# Designing a minibinder against a RES domain-containing protein

The target was a RES domain-containing protein from Pseudomonadota.

Target sequence: MAYRIADARHALMDGYGALMFGGRWNSPGFEVIYASLSYSCAMLEVLAHIGRQGIIPKNHRYIKISIPQSLKIESFAKQNKHWNSPDTIASRAYGDKWIKEERTVALIVPSVVATEDKDIVINPKHPDYRKIKASPPQDIIWNERLFT

Starting binder: MKLKKFLAKVPRKYRRFLKFAKATSDEERKRRLAEYFVHFLEDEVKELANDDSVDSEKLKKFKEALKDLEEKAEKNDLLEALLEFYKKFKEIFQ

All structures and outcomes here were computed, not measured.

## The surface around target Tyr16 and Met20

Round 1 changed the binder's phenylalanine 20 to histidine, arginine 29 to isoleucine, tyrosine 36 to tryptophan and phenylalanine 40 to histidine. Phe20 had covered target Leu19, Met20, Pro28 and Gly29, and Arg29 had met target Tyr16 and Glu31. Tyr36 had lain against target His10, Asp14, Tyr16 and Gly17, and Phe40 against target Phe21.

Interaction was predicted to be strongly disfavoured relative to the starting design, which remained the incumbent. No reliable pose emerged, and no single substitution could be blamed.

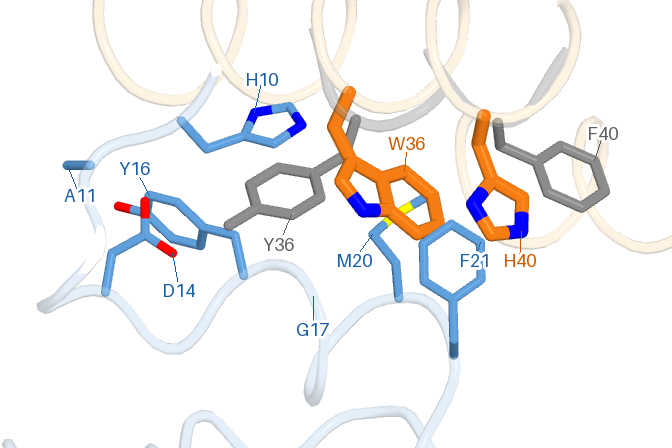
Tyrosine 36 to tryptophan and phenylalanine 40 to histidine are overlaid on the earlier pose near target Asp14 and Phe21, with old side chains gray, new ones orange and target residues blue. Each close-up shows one of several predicted models, with close polar atoms joined by dashes; the description keeps to bonds found in a majority of the models.

Round 2 changed lysine 13 to glutamine and phenylalanine 17 to histidine, which had touched target Phe21 and Met20, respectively. The variant was modelled as roughly affinity-preserving and was not kept. Both contacts survived, suggesting that these positions tolerated some polar replacements.

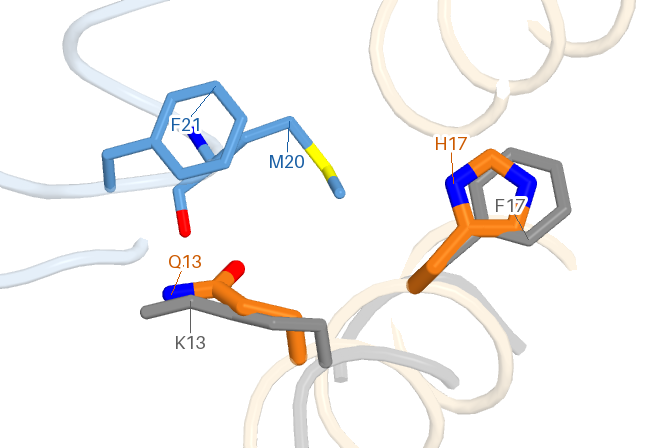
Lysine 13 to glutamine and phenylalanine 17 to histidine, beside target Met20 and Phe21.

Round 3 changed arginine 16 to tyrosine and glutamate 35 to asparagine. Arg16 had hydrogen-bonded to the target's Met20 backbone and rested on its Pro28, while Glu35 had grazed target His10. Predicted affinity was neither clearly raised nor lowered, so the incumbent stayed. The new tyrosine kept only the Pro28 contact, so the hydrogen bond appeared dispensable here.

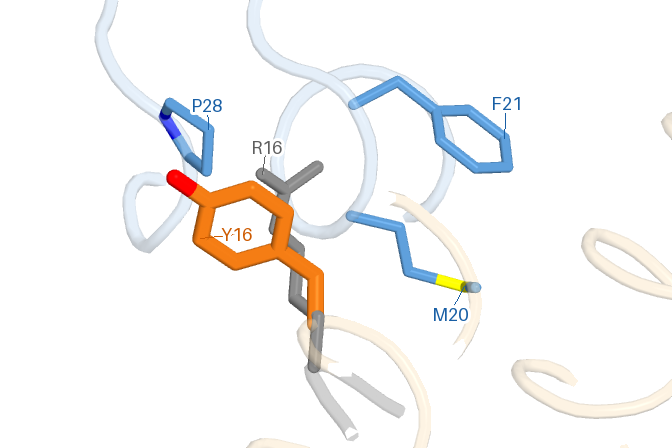
Arginine 16 to tyrosine, beside target Met20 and Pro28.

Round 4 changed arginine 32 to glutamate and tyrosine 36 to glutamine. Both had touched target Tyr16 and held target Asp14, the arginine by a salt bridge and the tyrosine by a hydrogen bond. Modelled interaction was heavily disfavoured, with no dependable pose. Placing a carboxylate near Asp14 while removing a broad ring plausibly undermined this patch.

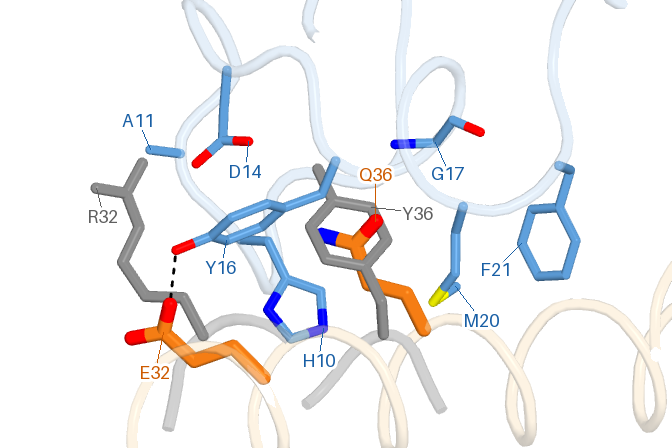
Arginine 32 to glutamate and tyrosine 36 to glutamine, near target Asp14 and Tyr16.

Round 5 changed phenylalanine 20 to alanine, glutamate 35 to tyrosine, phenylalanine 40 to leucine and aspartate 43 to glutamate. The phenylalanines had covered the patch around target Met20 and Phe21, Glu35 had skimmed target His10, and Asp43 had paired with target Arg9. The variant was computed to be sharply affinity-lowering and could not be placed reliably. Lost aromatic surface was one possible cause.

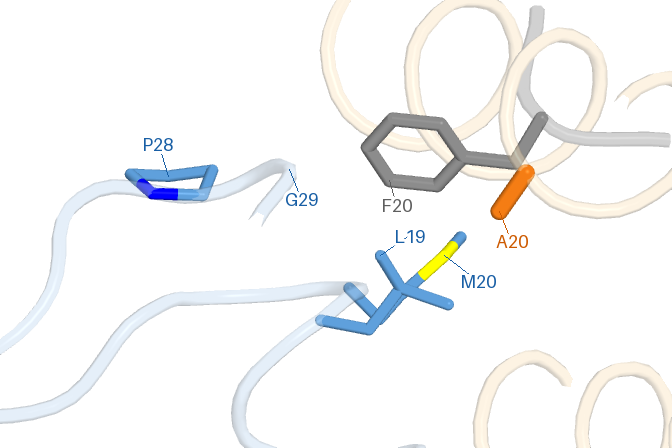
Phenylalanine 20 to alanine, beside target Leu19, Met20, Pro28 and Gly29.

Round 6 changed phenylalanine 20 to aspartate, opposite target Leu19 and Met20, and arginine 32 to tryptophan, opposite target Asp14. Predicted affinity fell far below the incumbent's, and the pose was uncertain. A charge against nonpolar surface could have hurt, as could losing the salt bridge.

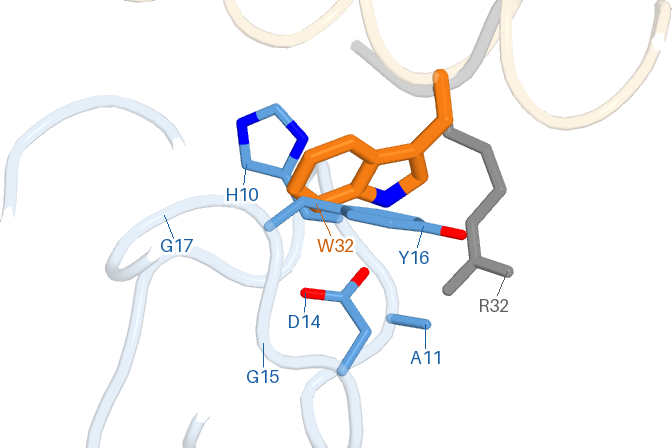
Arginine 32 to tryptophan, overlaid on the earlier pose near target Asp14 and Tyr16.

Round 7 changed arginine 16 to proline, phenylalanine 37 to methionine, aspartate 43 to lysine and glutamate 47 to glutamine. The first two had contacted target Met20, Asp43 had paired with target Arg9, and Glu47 had brushed target Gln53. Interaction was predicted to be strongly disfavoured, with no trustworthy pose. Proline may have distorted the first helix, and lysine may have repelled Arg9.

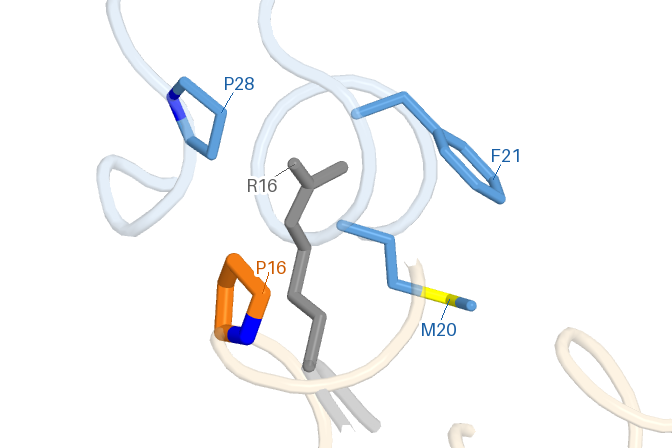
Arginine 16 to proline, beside target Met20 and Pro28.

## The salt bridges and target Phe21

Round 8 changed arginine 32 to valine and phenylalanine 40 to lysine, replacing partners of target Asp14 and Phe21, respectively. The variant was modelled as severely affinity-lowering. Its contacts could not be assigned, but valine cannot form a salt bridge, and lysine was probably a poor substitute for a ring.

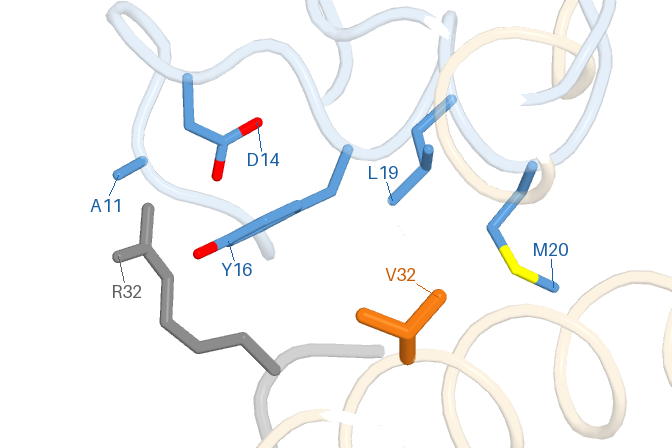
Arginine 32 to valine, overlaid on the earlier pose near target Asp14 and Tyr16.

Round 9 changed arginine 29 to glutamate and glutamate 42 to arginine, which had formed salt bridges with target Glu31 and Arg9, respectively. Expected affinity was greatly lowered, and no convincing pose was found. Each reversal would have brought like charges together, a likely cause.

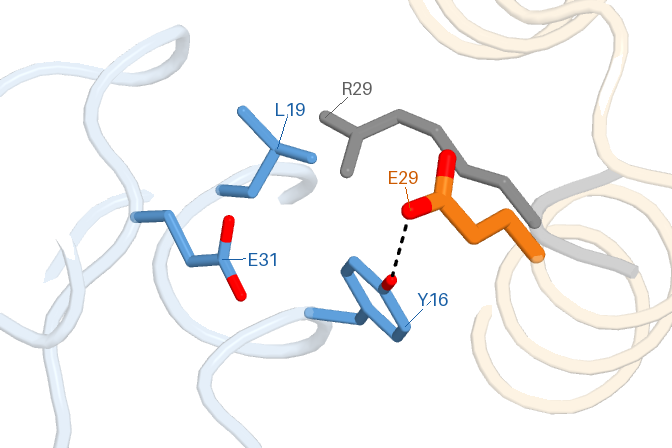
Arginine 29 to glutamate, near target Tyr16 and Glu31.

Round 10 changed lysine 13 to tyrosine and glutamate 47 to isoleucine. Lys13 had leaned on target Phe21, and Glu47 had scarcely reached target Gln53. Predicted interaction was strongly favoured, and the variant became the incumbent.

Both new residues kept the same partners, so the contacts alone did not explain the gain. Tyrosine may have offered Phe21 a broader, more rigid surface than lysine, but its effect was not separated from the isoleucine's.

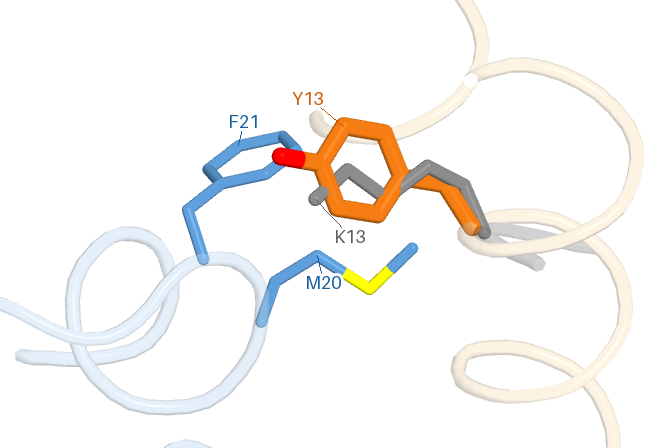
Lysine 13 to tyrosine, beside target Met20 and Phe21.

Round 11 changed tyrosine 13 to proline, arginine 29 to proline, phenylalanine 40 to tyrosine and isoleucine 47 to alanine. Both rings had touched target Phe21, Arg29 had met target Tyr16 and Glu31, and Ile47 had grazed target Gln53.

The variant was computed to be strongly affinity-lowering. The Glu31 salt bridge vanished, and binder Phe20 lost target Met20, Pro28 and Gly29. Proline lacks the amide hydrogen that helices use, so one in each helix may have shifted the binding face.

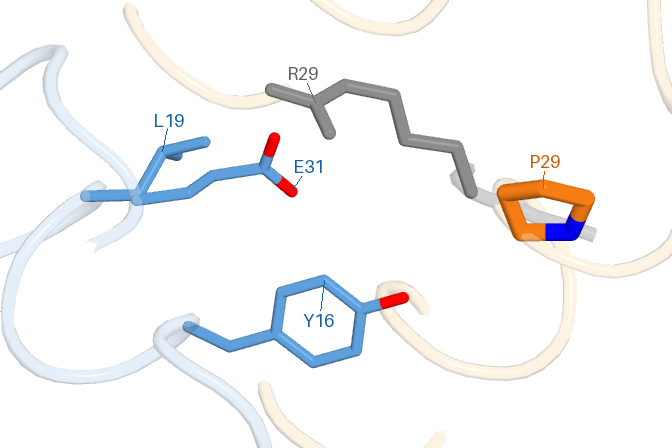
Arginine 29 to proline, near target Tyr16 and Glu31.

Round 12 changed phenylalanine 17 to isoleucine, phenylalanine 37 to methionine, glutamate 42 to arginine and aspartate 43 to glutamate. The rings had touched target Met20, Phe37 only faintly, and both acids had paired with target Arg9. Predicted affinity dropped steeply, leaving no reliable pose. As in round 9, an arginine facing Arg9 was a suspect, though never tested alone.

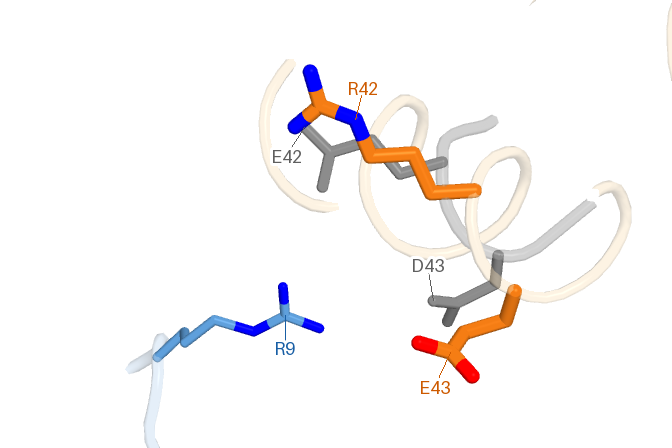
Glutamate 42 to arginine and aspartate 43 to glutamate, beside target Arg9.

## Target Leu19 to Phe21 and their neighbours

Round 13 changed phenylalanine 17 to leucine, phenylalanine 20 to glutamine, arginine 29 to lysine and histidine 39 to asparagine. Both rings had touched target Met20. Arg29 had paired with target Glu31 near target Lys125, and His39 had contacted target Arg9 and His10. Modelled interaction was favoured, and all four substitutions were carried forward.

Leu17 still touched Met20, Asn39 preserved a hydrogen bond to His10, and Lys29 kept Glu31 without crowding the like-charged Lys125. However, Gln20 reached only target Leu19, and binder Glu42 lost its salt bridge, so the contacts gave no clear explanation.

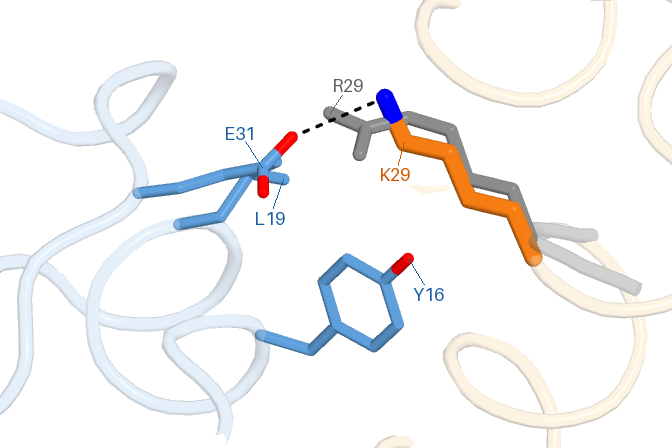
Arginine 29 to lysine, near target Tyr16 and Glu31.

Round 14 returned glutamine 20 to phenylalanine, beside target Leu19, and lysine 29 to arginine, beside target Tyr16 and Glu31. The variant was predicted to be about affinity-preserving, and the incumbent stayed.

Phe20 regained its wider contacts, while binder Leu33 lost target Met20 and binder Tyr36 lost its hydrogen bond to target Asp14. This partial reversal suggested that the preceding gain came from Leu17, Asn39 or both.

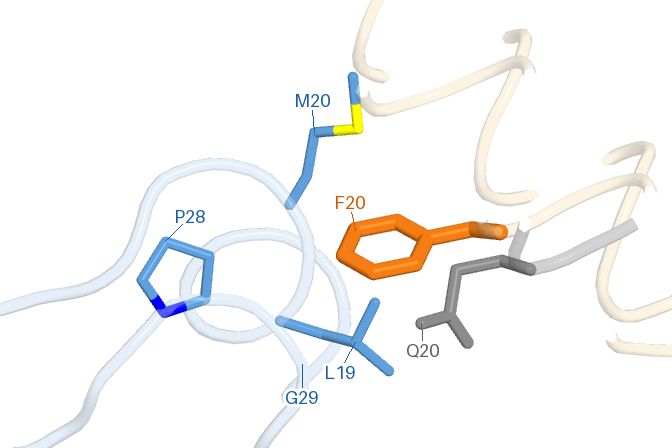
Glutamine 20 to phenylalanine, beside target Leu19, Met20, Pro28 and Gly29.

Round 15 changed tyrosine 13 to phenylalanine and leucine 17 to phenylalanine, which had rested on target Phe21 and Met20, respectively. Computed affinity was greatly lowered. Both contacts persisted, but binder Arg16 lost its hydrogen bond to the target backbone. Since round 3 had tolerated that loss, the missing hydroxyl at 13 or the extra bulk at 17 may have mattered more.

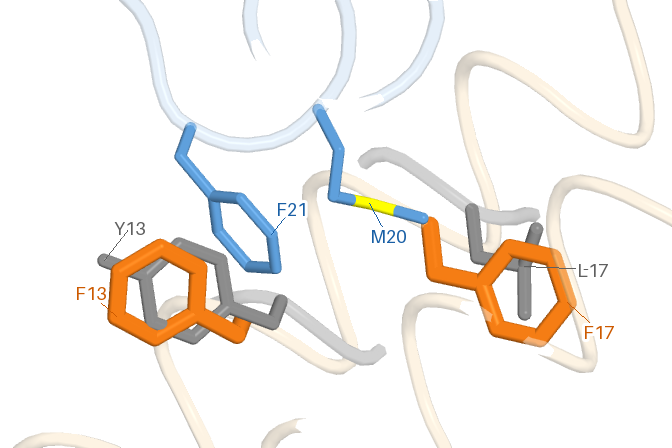
Tyrosine 13 to phenylalanine and leucine 17 to phenylalanine, beside target Met20 and Phe21.

Round 16 changed tyrosine 13 to alanine, glutamate 35 to aspartate, tyrosine 36 to threonine and phenylalanine 40 to leucine. All three rings had touched target Phe21, Tyr36 had also hydrogen-bonded to target Asp14, and Glu35 had skimmed target His10.

Interaction was predicted to be heavily disfavoured. Thr36 reached only target Tyr16 and Met20, and contacts shifted along both helices. The smaller side chains probably could not fill the space left by the rings.

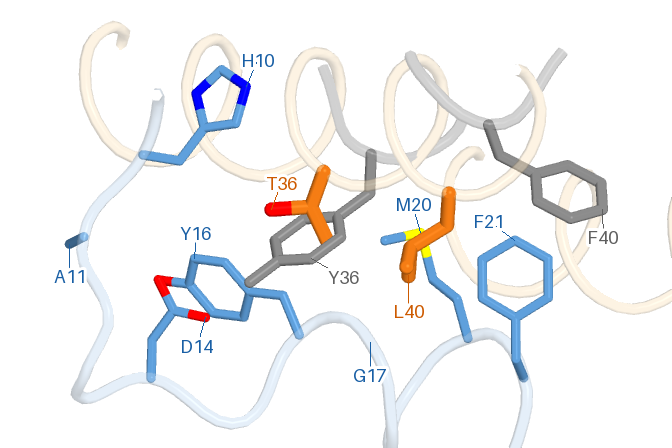
Tyrosine 36 to threonine and phenylalanine 40 to leucine, near target Asp14, Tyr16 and Phe21.

Round 17 changed arginine 16 to asparagine and phenylalanine 37 to tyrosine. Arg16 had contacted the target's Met20 backbone and Pro28, and Phe37 had lain against Met20. The variant was modelled as affinity-enhancing and became the incumbent.

Asn16 hydrogen-bonded to the backbones of target Leu19 and Met20, and Tyr37 stayed on Met20. Binder Leu33 gained Leu19, although binder Lys29 lost its salt bridge. The short amide may have allowed a closer fit, but neither substitution was tested alone.

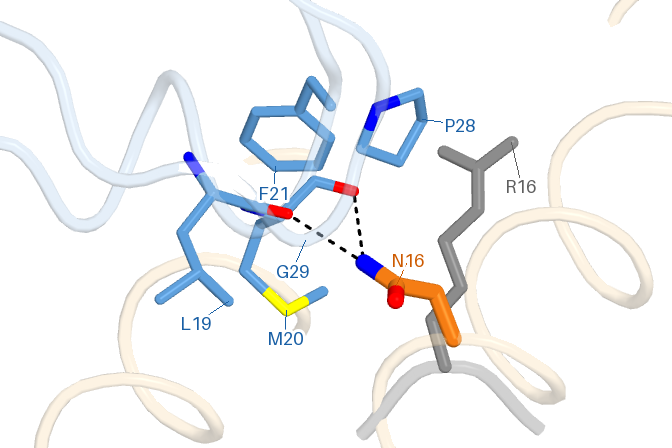
Arginine 16 to asparagine, beside target Leu19, Met20 and Pro28.

Round 18 changed lysine 2 to glutamate, asparagine 16 to alanine, leucine 17 to tyrosine and leucine 33 to lysine. Lys2 had made no lasting contact, and Asn16 had bonded to the target backbone. Both leucines had touched target Met20, with Leu33 also covering target Tyr16 and Leu19.

Predicted affinity fell sharply, and no dependable pose remained. Lost hydrogen bonds, a bulkier residue at 17 and a charge in a nonpolar patch were all plausible causes.

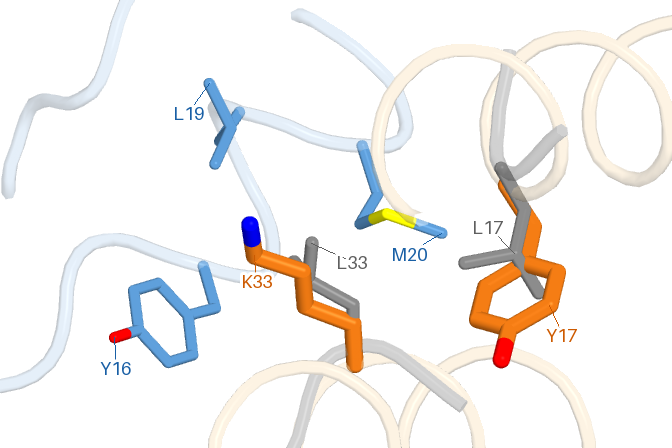
Leucine 33 to lysine and leucine 17 to tyrosine, near target Tyr16, Leu19 and Met20.

## The whole interface

The best design came from round 17 and was predicted to bind far better than the start. It carried the new residues Tyr13, Asn16, Leu17, Gln20, Lys29, Tyr37, Asn39 and Ile47.

Final binder: MKLKKFLAKVPRYYRNLLKQAKATSDEEKKRRLAEYYVNFLEDEVKILANDDSVDSEKLKKFKEALKDLEEKAEKNDLLEALLEFYKKFKEIFQ

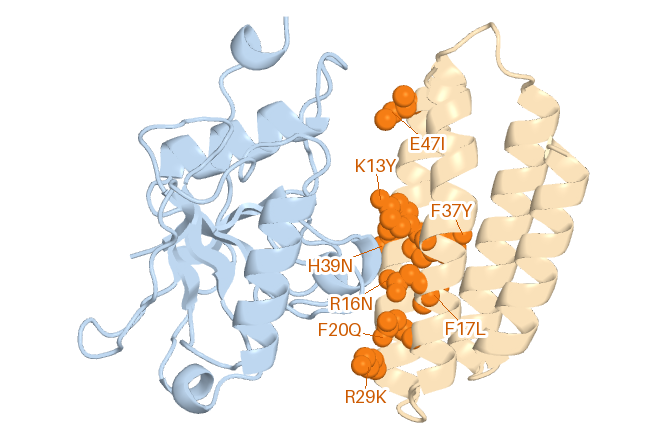
The final complex is shown with the target pale blue, the binder pale orange and side chains that differ from the start as orange spheres.

The predictions favoured a binder that surrounded the target's helical Tyr16, Leu19, Met20 and Phe21 with aromatic and aliphatic side chains. Binder Tyr13 and Phe40 met Phe21, while binder Leu17, Leu33 and Tyr37 gathered around Met20. Polar contacts bordered this core: binder Arg32 and Tyr36 held target Asp14, Asp43 paired with target Arg9, and short amides at 16 and 39 bonded to the target's backbone and His10, respectively. Binder positions 20 and 29 accepted either glutamine with lysine or phenylalanine with arginine.

The predictions disfavoured variants with prolines in the helices, positive charges facing target Arg9, or charged residues at binder positions 20, 33 or 40. Every variant that replaced binder Arg32, Tyr36 or Phe40 also fared far worse. Because substitutions always came in groups, these preferences remained inferences about the individual positions.